Sequence changes in a nanobody modelled against a HeH/LEM domain protein

The target was a HeH/LEM domain-containing protein, of which the sequence used may represent a single domain. Target sequence: MFFRIEKQNEQLVVHQSTLSEHESLGWVVLGPEETKKDDKGLSALKVEELKTMLTEKGIDFDPRAKKDDLIALLSEES
The site considered here lies mainly on two strand segments and one helix of the target. F3, V28, V29, L30, G31 and P32 give it a largely apolar centre, with M1 beside them. Q16, S20 and E23 supply polar groups along the helix, and E33 and E34 form an acidic edge.

The binder was a nanobody of 118 residues, numbered sequentially along the chain. Starting design: QVQLQESGGGLVQPGGSLRLSCIASGRIGSVDLIGWFRQVPGKERTFVSGIEWGEGDTYYVNSVKGRFTISRDRAKNTVYLQMNSLKPEDTAVYYCAAFRSYIYKYYWGQGTQVTVSS

Computed backbone of the complex, before any changes:
């Protein structure tokens, strides 16, 4: 997981493994952030993972639905 | 649509303890992290602690490590922050938030005041 951090009006996005070190250098943690998984984050998931998410959310879907259709259902709810 | 409701804030003396609760409702199945943030008047809201909703990994800022413990009850969709050894510098409004990384969206609670003073 990546985090946005700030020092003197400068902001960085850093990996969690470096978070404590940056804080020791005076950076303040603003919260979780993602640099490379905008709308395409769902497209990196497997079809079975997408179906599991829909089932957990209680959203009906066609068992034969294409990956893009499953992503659309999840994106609409966000 | 995720709704969050905080409770457990209050006034406490230095060295004291409080337990914050955050009940999540709505479409929480794809939330990546639920956590706590705090804000002092005149400053921006900053991260305190969070727990990943899937794997349960926990995160703490350095100033609270060893004093604060975040936990969850997935059956009740609730996240807790146990705050021990409280200091005056912990005084802030504490907000619960849910983060969805795939769409860069935060959902916020209304906040609960924590005051640590003699």
């Amino acid at each position: 997981m990546f985090f946005r951090i700030e020092k003197q009006n400068e902001q960085l996005v850093v990996h969690q493994s470096t978070l404590s070190e940056h804080e020791s250098l005076g950076w303040v943690v603003l919260g979780p952030e993602e640099t490379k998984k905008d709308d395409k984050g769902l497209s990196a998931l497997k079809v079975e993972e997408l179906k599991t998410m829909l089932t957990e959310k209680g959203i009906d879907f066609d068992p034969r639905a294409k990956k893009d259709d499953l992503i659309a259902l999840l994106s609409e709810e966000s | 649509q995720v709704q969050l409701q905080e409770s457990g804030g209050g006034l406490v003396q230095p060295g004291g303890s409080l337990r914050l609760s955050c009940i999540a409702s709505g479409r929480i199945g794809s939330v990546d992290l639920i956590g706590w943030f705090r804000q002092v008047p005149g400053k921006e809201r900053t991260f305190v602690s969070g727990i990943e909703w899937g794997e349960g990994d926990t995160y703490y800022v350095n100033s609270v490590k060893g004093r604060f413990t975040i936990s969850r009850d997935r059956a009740k969709n609730t996240v807790y922050l146990q705050m021990n050894s409280l200091k005056p510098e912990d005084t802030a409004v504490y907000y619960c938030a849910a983060f969805r990384s795939y769409i860069y969206k935060y959902y916020w609670g209304q906040g609960t005041q924590v005051t640590v003073s003699s």
Structures and outcomes alike were computed, not measured: each verdict on binding came from a predicted rating of the modelled interface. In the starting complex, framework residue F47 packed against target F3, V29, G31 and P32 and shared a backbone hydrogen bond with V29, while N62 bonded to S20 and E23. From the CDRs, L33 covered target M1 and P32, Y59 reached M1, F3 and Q16, and Y106 both packed on P32 and hydrogen-bonded to its backbone. The rest of CDR3 extended over target E33, E34 and L42. Each variant was compared with the working design, meaning the best design reached up to that point.

The first variant combined Y59->K, Y102->T, Y106->F and Y107->R. It was expected to reduce affinity greatly, so the starting design remained the working design. Before the edits, Y59 packed on target M1, F3 and Q16 and hydrogen-bonded to Q16, Y102 lay on L42, and Y106 held P32; Y107 had no lasting contact. The model of the variant was too uncertain for new contacts to be read. One likely factor is that phenylalanine at 106 lacks the hydroxyl needed to hydrogen-bond to the P32 backbone, but the four edits cannot be separated.

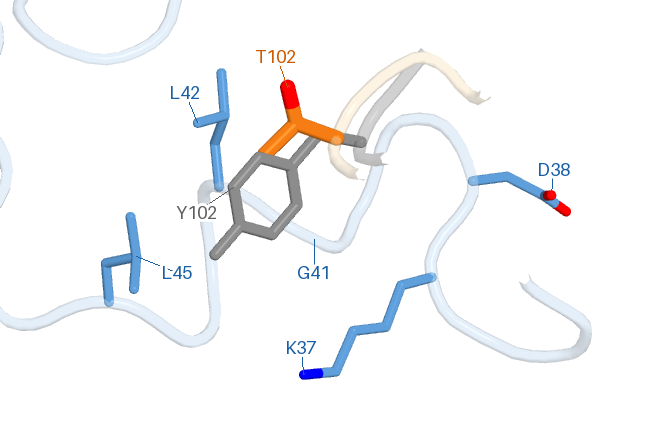
Y102->T laid onto the earlier pose, with the old side chain in gray, the new one in orange and target residues including K37, L42 and L45 in blue. In every panel, a dashed line is a polar contact in that particular model; a bond that most other predictions lack is treated as absent in the text.

The second variant carried Y102->W and Y104->H. It was expected to leave affinity about unchanged, and the working design was kept. W102 still packed on target L42 and added K57 and L74. H104 kept its packing on E33 and gained a hydrogen bond to it, but gave up E34. The larger aromatic surface at 102 may have offset the smaller reach at 104.

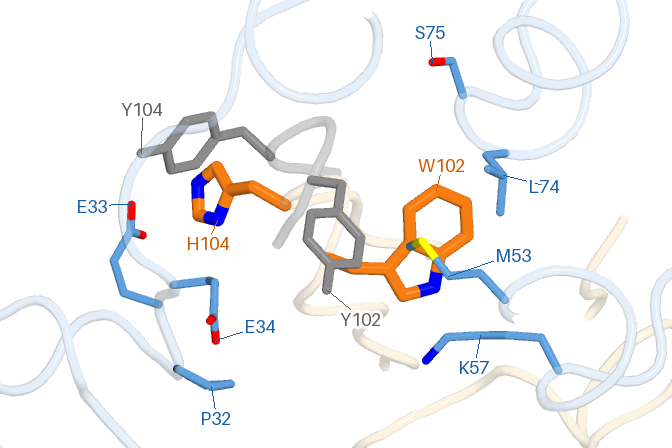
Y102->W and Y104->H, shown with target residues including E33, E34, K57 and L74.

Next came Y59->K, Y102->F, I103->G and Y106->R together, and this variant was expected to reduce affinity greatly; it was not carried forward. K59 retained target F3 and Q16, including the hydrogen bond, but not M1. F102 covered L42 and L74, whereas G103 lost a marginal contact with S78. R106 still bonded to the P32 backbone but no longer packed on P32, and the unedited residues L33 and F47 also withdrew from P32, as E52 did from M1. A charged, flexible arginine probably suits this apolar patch less well than a tyrosine ring.

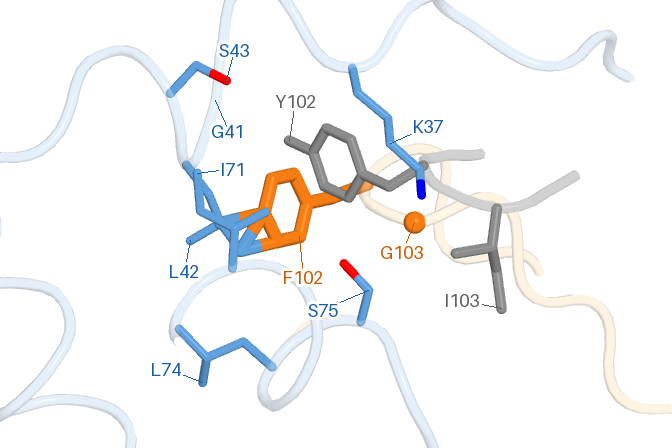
Y102->F and I103->G, shown with target residues including L42, L74 and S75.

The variant with S30->A, L33->Y, E52->D and Y106->A was also expected to reduce affinity greatly, leaving the working design as it was. The original L33 packed on target M1 and P32, E52 on M1, and Y106 on P32, while S30 only grazed K57. No dependable pose emerged, so the replacement contacts are unknown. Alanine at 106 offers neither a ring nor a hydroxyl, which may have contributed, though the other edits could matter as much.

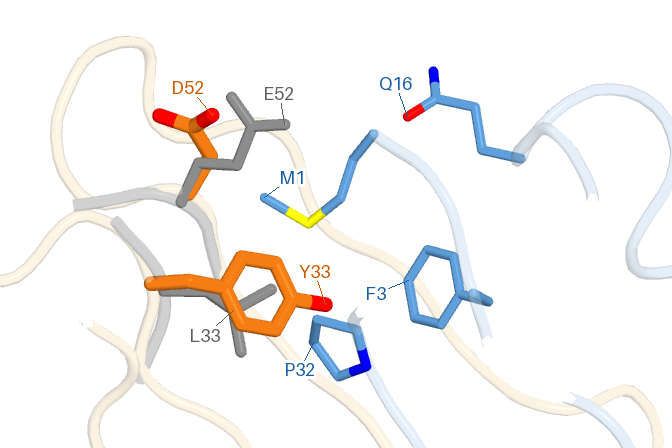
L33->Y and E52->D laid onto the earlier pose, with target residues M1, F3, Q16 and P32.

R27->Y was then tested alone. Affinity was expected to stay about the same, and the edit was not adopted. R27 had packed on target E77; Y27 packed on T52 instead. Elsewhere, the backbone of Q1 bonded to E56, and I103 reached M53 and K57. These new contacts may have compensated for the lost one, suggesting that an arginine at 27 was not essential.

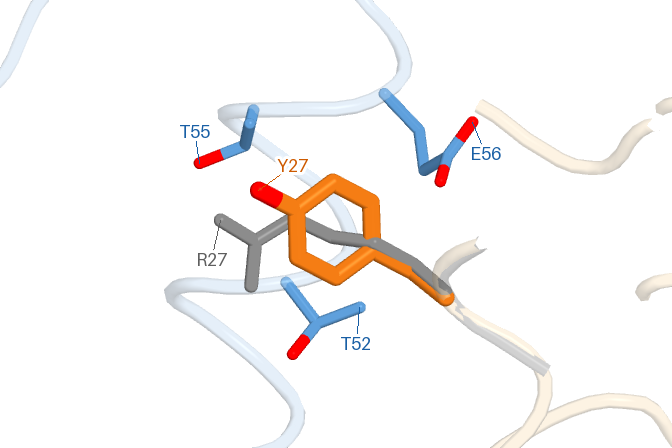
R27->Y, with the old binder laid onto the new pose and target residues T52, T55 and E56.

S101->A and Y104->R were introduced together, and this variant was expected to enhance affinity. Both edits were carried forward into a new working design. A101 stayed at the margin of target E34, as S101 had. Y104 had packed on E33 and E34, whereas R104 made only slight contact with E34 and K37. In addition, Q1 packed on S78 and R100 hydrogen-bonded to the backbone of E76. A positive charge near the acidic edge is a plausible advantage, but the light contacts at 104 explain the gain only in part.

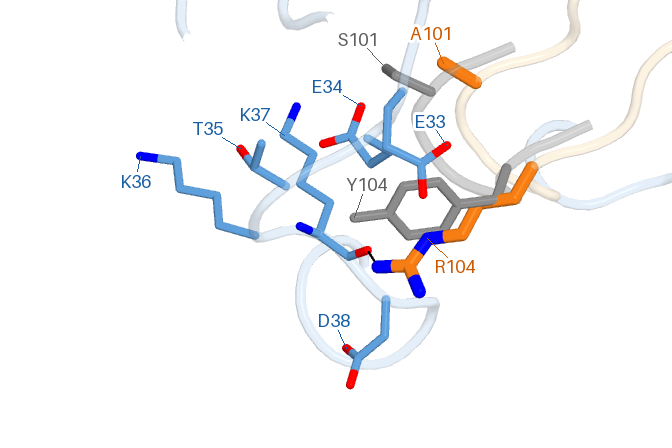
Y104->R and S101->A, shown with target residues including E33, E34 and K37.

The following variant made four edits: L33->Y, Y102->M, I103->Y and R104->L. It was expected to reduce affinity greatly, and the working design stood. That design had L33 on target M1 and P32, Y102 on L42, I103 on S75 and R104 near E34 and K37. The modelled pose was again unreliable, so none of the new contacts can be described. Leucine at 104 removed the positive charge beside the acidic edge, a possible but unisolated cause.

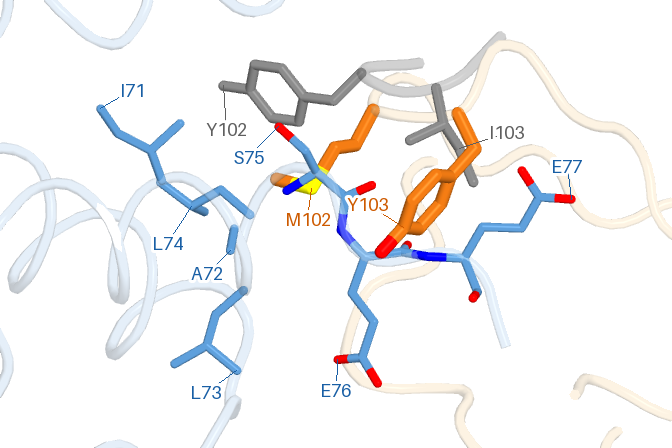
I103->Y and Y102->M laid onto the earlier pose, with target residues including L74, S75 and E76.

With Y59->F and I103->L, affinity was expected to remain about the same, so neither edit was kept. F59 preserved the packing on target M1, F3 and Q16 but lost the hydrogen bond to Q16. L103 packed on S75 and also E76. Q1 gained a backbone bond with S78, while R27 lost its salt bridge with E76. The retained ring at 59 probably accounts for much of the tolerance there.

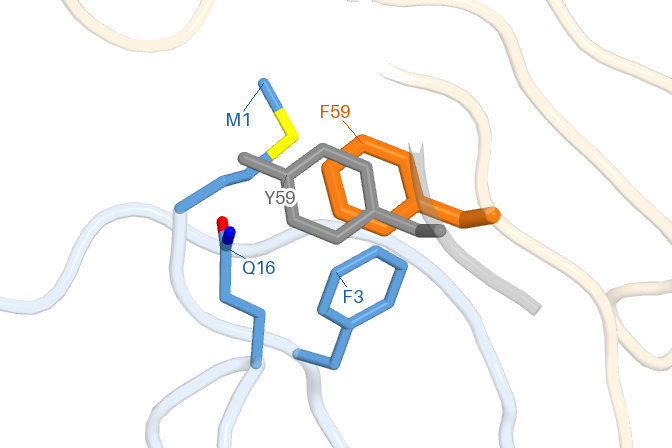
Y59->F, shown with target residues M1, F3 and Q16.

D32->Y and E52->Y formed the next pair, which was expected to reduce affinity greatly; the working design was retained. D32 had formed a salt bridge with target K57, and E52 had packed on M1. The variant gave no trustworthy arrangement of the two new tyrosines. Since tyrosine carries no negative charge, it could not replace the pairing with K57, although the separate effect of each edit remains unknown.

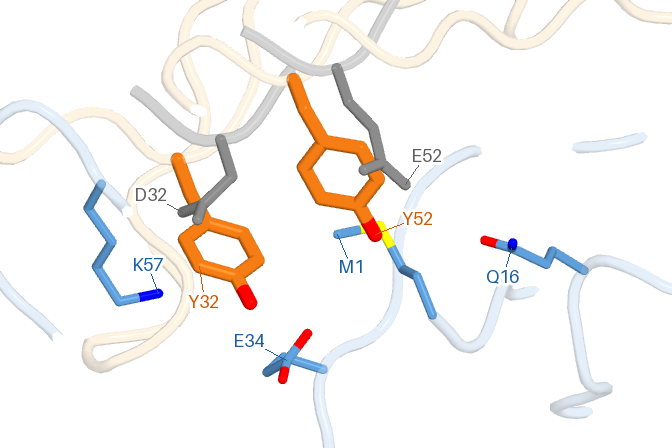
E52->Y and D32->Y, shown with target residues M1, Q16, E34 and K57.

A variant with R27->Q, G29->Y, Y102->F and Y106->L was expected to reduce affinity, and it was set aside. Q27 retained only marginal contact with target E76 and S78, without the salt bridge that R27 had made to E76. G29 had grazed K57, but Y29 found no lasting partner. F102 left L42 for a faint contact with D38, and L106 lost the bond to the P32 backbone and nearly all its packing there. F37 gained P32, but L33 and F47 lost it, and Q1 left S78. Leucine's inability to hydrogen-bond through its side chain fits the weaker hold at 106.

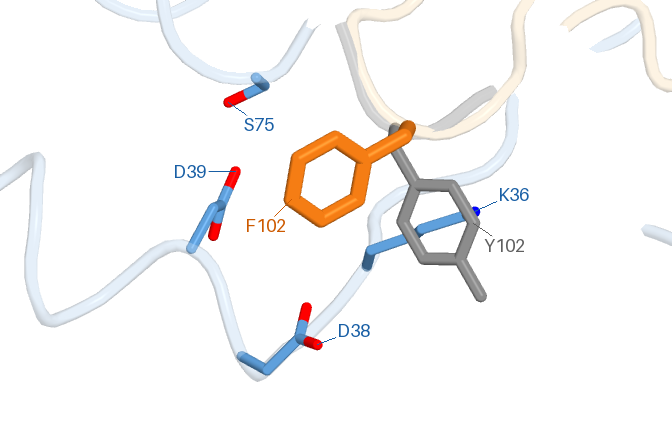
Y102->F, with the old binder laid onto the new pose and target residues K36, D38, D39 and S75.

L33->R was paired with R100->K, and the result was expected to reduce affinity greatly. The working design did not change. R33 still packed on target M1 and P32 and even gained a salt bridge with E34. K100, however, lost the bond to the E76 backbone. The pose shifted: F99 reached E34, while contacts from Q1 to S78, R27 to E76 and F37 to G31 disappeared. A charged group over the apolar M1 and P32 may be costly, but the contacts do not fully explain so large a predicted loss.

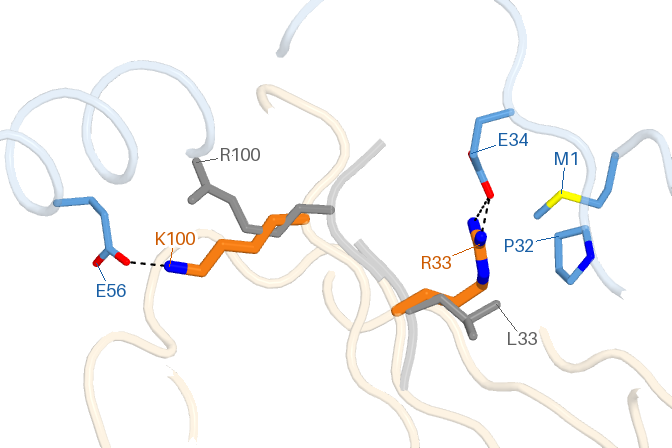
L33->R and R100->K, with the old binder laid onto the new pose and target residues M1, P32, E34 and E56.

Y59->S, Y102->F, I103->L and Y106->K were then combined. This variant was expected to reduce affinity greatly and was not adopted. The residues replaced had covered target M1, F3 and Q16 from position 59, L42 from 102, S75 from 103 and P32 from 106. The new pose could not be trusted, so their replacements cannot be assessed by contact. Serine at 59 is too small to supply the packing of an aromatic ring, which may be part of the reason.

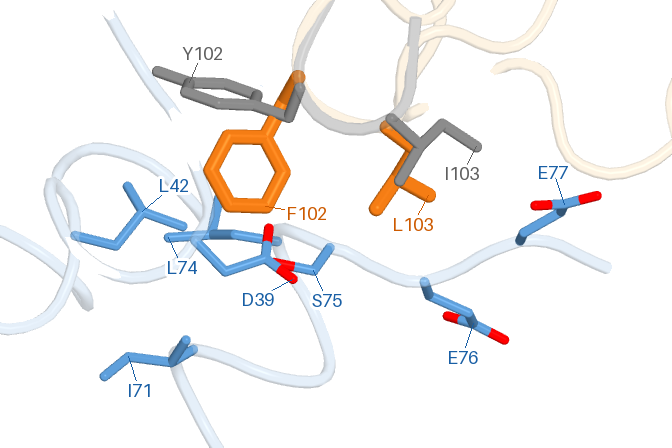
Y102->F and I103->L laid onto the earlier pose, with target residues including L42, L74, S75 and E76.

The variant carrying I34->M, F99->Y, Y102->F and Y106->F was expected to reduce affinity, and the working design remained in place. Position 34 had no lasting target contact before or after. Y99 kept target P32 but exchanged packing on E33 for a bond to the E34 backbone, and F102 spread over L42, M53 and L74. F106 still packed on P32 but lost the bond to its backbone, and L33 lost P32. The missing hydroxyl at 106 could have outweighed the gains, though this was not isolated.

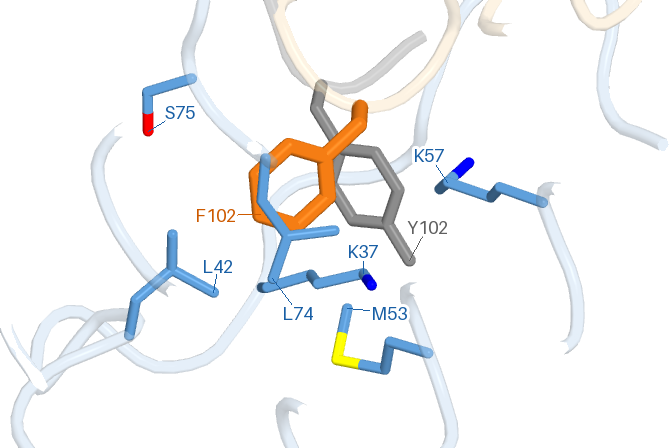
Y102->F, shown with target residues including L42, M53 and L74.

G29->S, F99->W, R100->F and R104->Y together were expected to leave affinity about unchanged, so the working design was kept. S29 and F100 had no lasting contacts, the latter giving up the bond to the E76 backbone. W99 retained target P32 and E33, and Y104 packed on E34 and K37 while bonding to the K37 backbone. In a shifted pose, Q1 moved from S78 to E56, I103 gained M53 and Y107 bonded to E56, but R27 lost E76 and Y102 lost L42. Gains and losses may have roughly balanced; the aromatic replacement at 99 preserved its original packing.

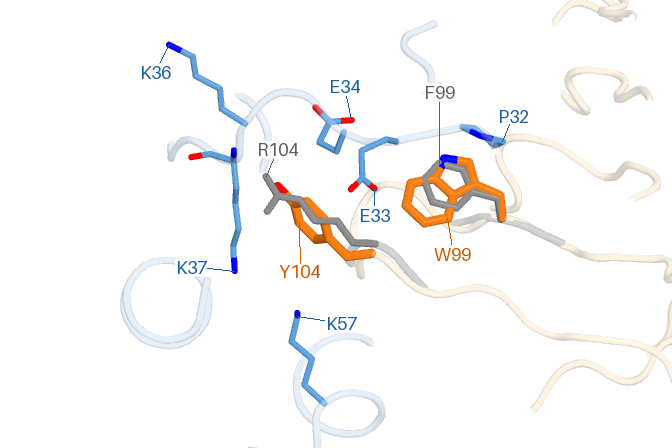
R104->Y and F99->W, with the old binder laid onto the new pose and target residues including P32, E33, E34 and K37.

I103->F and Y106->V came next, a pair expected to reduce affinity greatly; neither was carried forward. F103 packed on target S75 and added L74, but V106 lost both the packing on P32 and the bond to its backbone. A101 and Y102 moved onto E34, while Q1 lost S78, R27 lost E76 and F37 lost G31. Valine, small and without a hydroxyl, was probably a poor substitute for tyrosine at 106.

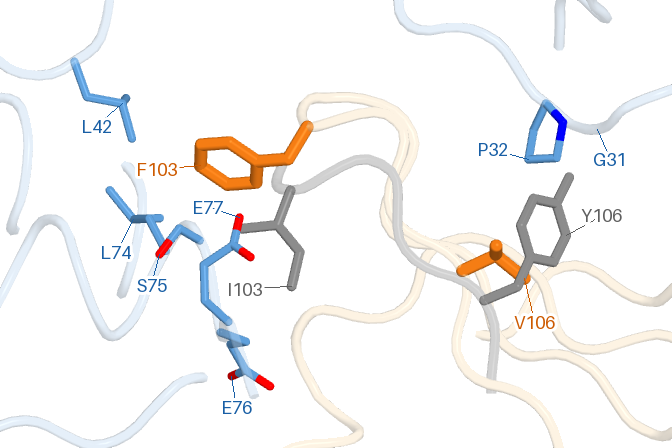
I103->F and Y106->V, shown with target residues including G31, P32, L74 and S75.

Y59->H was examined alone and was expected to leave affinity about the same, so Y59 stayed in the working design. H59 kept its packing on target F3 and Q16 but lost M1 and the hydrogen bond to Q16. Contacts from Q1 to S78, and from R27 and R100 to E76, were also lost. The smaller aromatic ring apparently preserved enough packing to be tolerated.

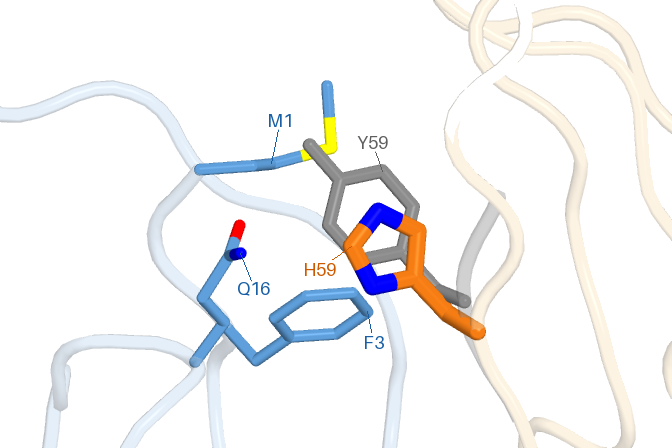
Y59->H, shown with target residues M1, F3 and Q16.

The single edit I103->P was expected to enhance affinity, and it was carried forward. I103 had packed on target S75, whereas P103 had no lasting contact. The pose shifted so that R104 packed on E33 and formed a salt bridge with it, while Q1, R27 and R100 lost their contacts with S78 and E76. The opposite charges of R104 and E33 are well matched, which may account for part of the gain.

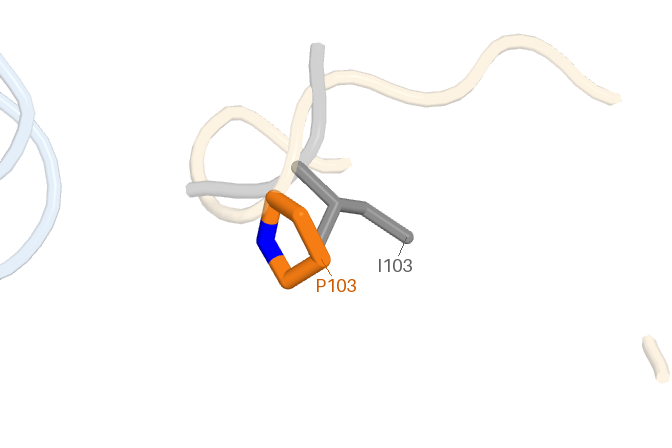
I103->P, with the old binder laid onto the new pose and no target residue close enough to be drawn.

Y59->H, R100->F, Y102->Q and K105->E were added to that design. The variant was expected to enhance affinity and became the working design. H59 packed on target F3 and Q16 but not M1, and Q102 gave up the packing that Y102 had made on K37. Neither F100 nor E105 had a lasting contact, as was true of the residues they replaced. In the shifted pose, D32 and A101 packed on T35, but R104 came near R4, a like charge. The contacts do not clearly explain the predicted gain, and no single edit can be credited.

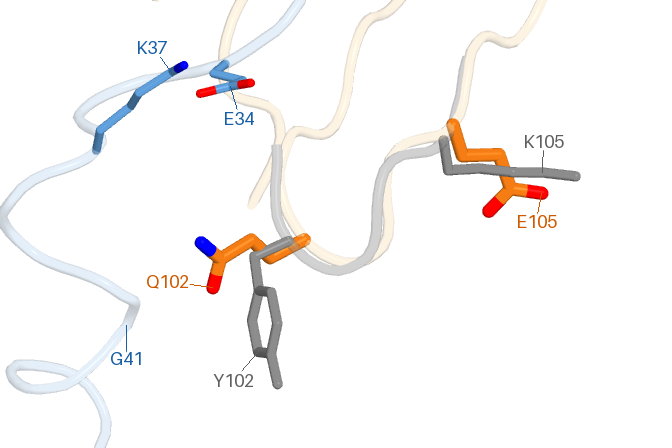
Y102->Q and K105->E, shown with target residues E34, K37 and G41.

This last variant was the best design overall and was expected to enhance affinity greatly relative to the start. Final design: QVQLQESGGGLVQPGGSLRLSCIASGRIGSVDLIGWFRQVPGKERTFVSGIEWGEGDTHYVNSVKGRFTISRDRAKNTVYLQMNSLKPEDTAVYYCAAFFAQPREYYWGQGTQVTVSS

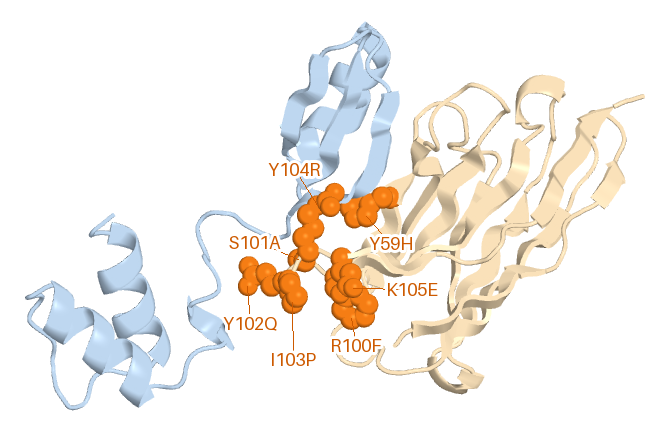
The whole final complex, with the target in pale blue, the binder in pale orange and the side chains that differ from the start as orange spheres.

Taken together, the predictions favoured a binder that covers the target's apolar centre and places positive charge at its acidic edge. Framework residues F37, T46, F47, V61 and N62 supplied much of the modelled interface, but none was edited, so their importance is inferred from contacts alone. Leucine at 33 is the favoured choice over M1 and P32: variants with tyrosine or arginine there all fared much worse, though always alongside other edits. At 106, tyrosine combined packing on P32 with a bond to its backbone, and every variant that replaced it was expected to lose affinity, again never in isolation. Position 59 appears to favour an aromatic ring near F3 and Q16; phenylalanine and histidine were tolerated, whereas lysine and serine appeared only in poor combinations. Arginine at 104 suits E33, with the cautions that R4 lies nearby and that tyrosine there, among other edits, cost little. Proline at 103 has the clearest support, having improved the prediction alone without a lasting contact of its own. The contact of Y102 with L42 seems dispensable, since glutamine appeared in the best design. The predictions therefore favour leaving L33 and Y106 undisturbed and avoiding tyrosine at 32 and 52 together, while the separate contributions of the grouped edits remain open.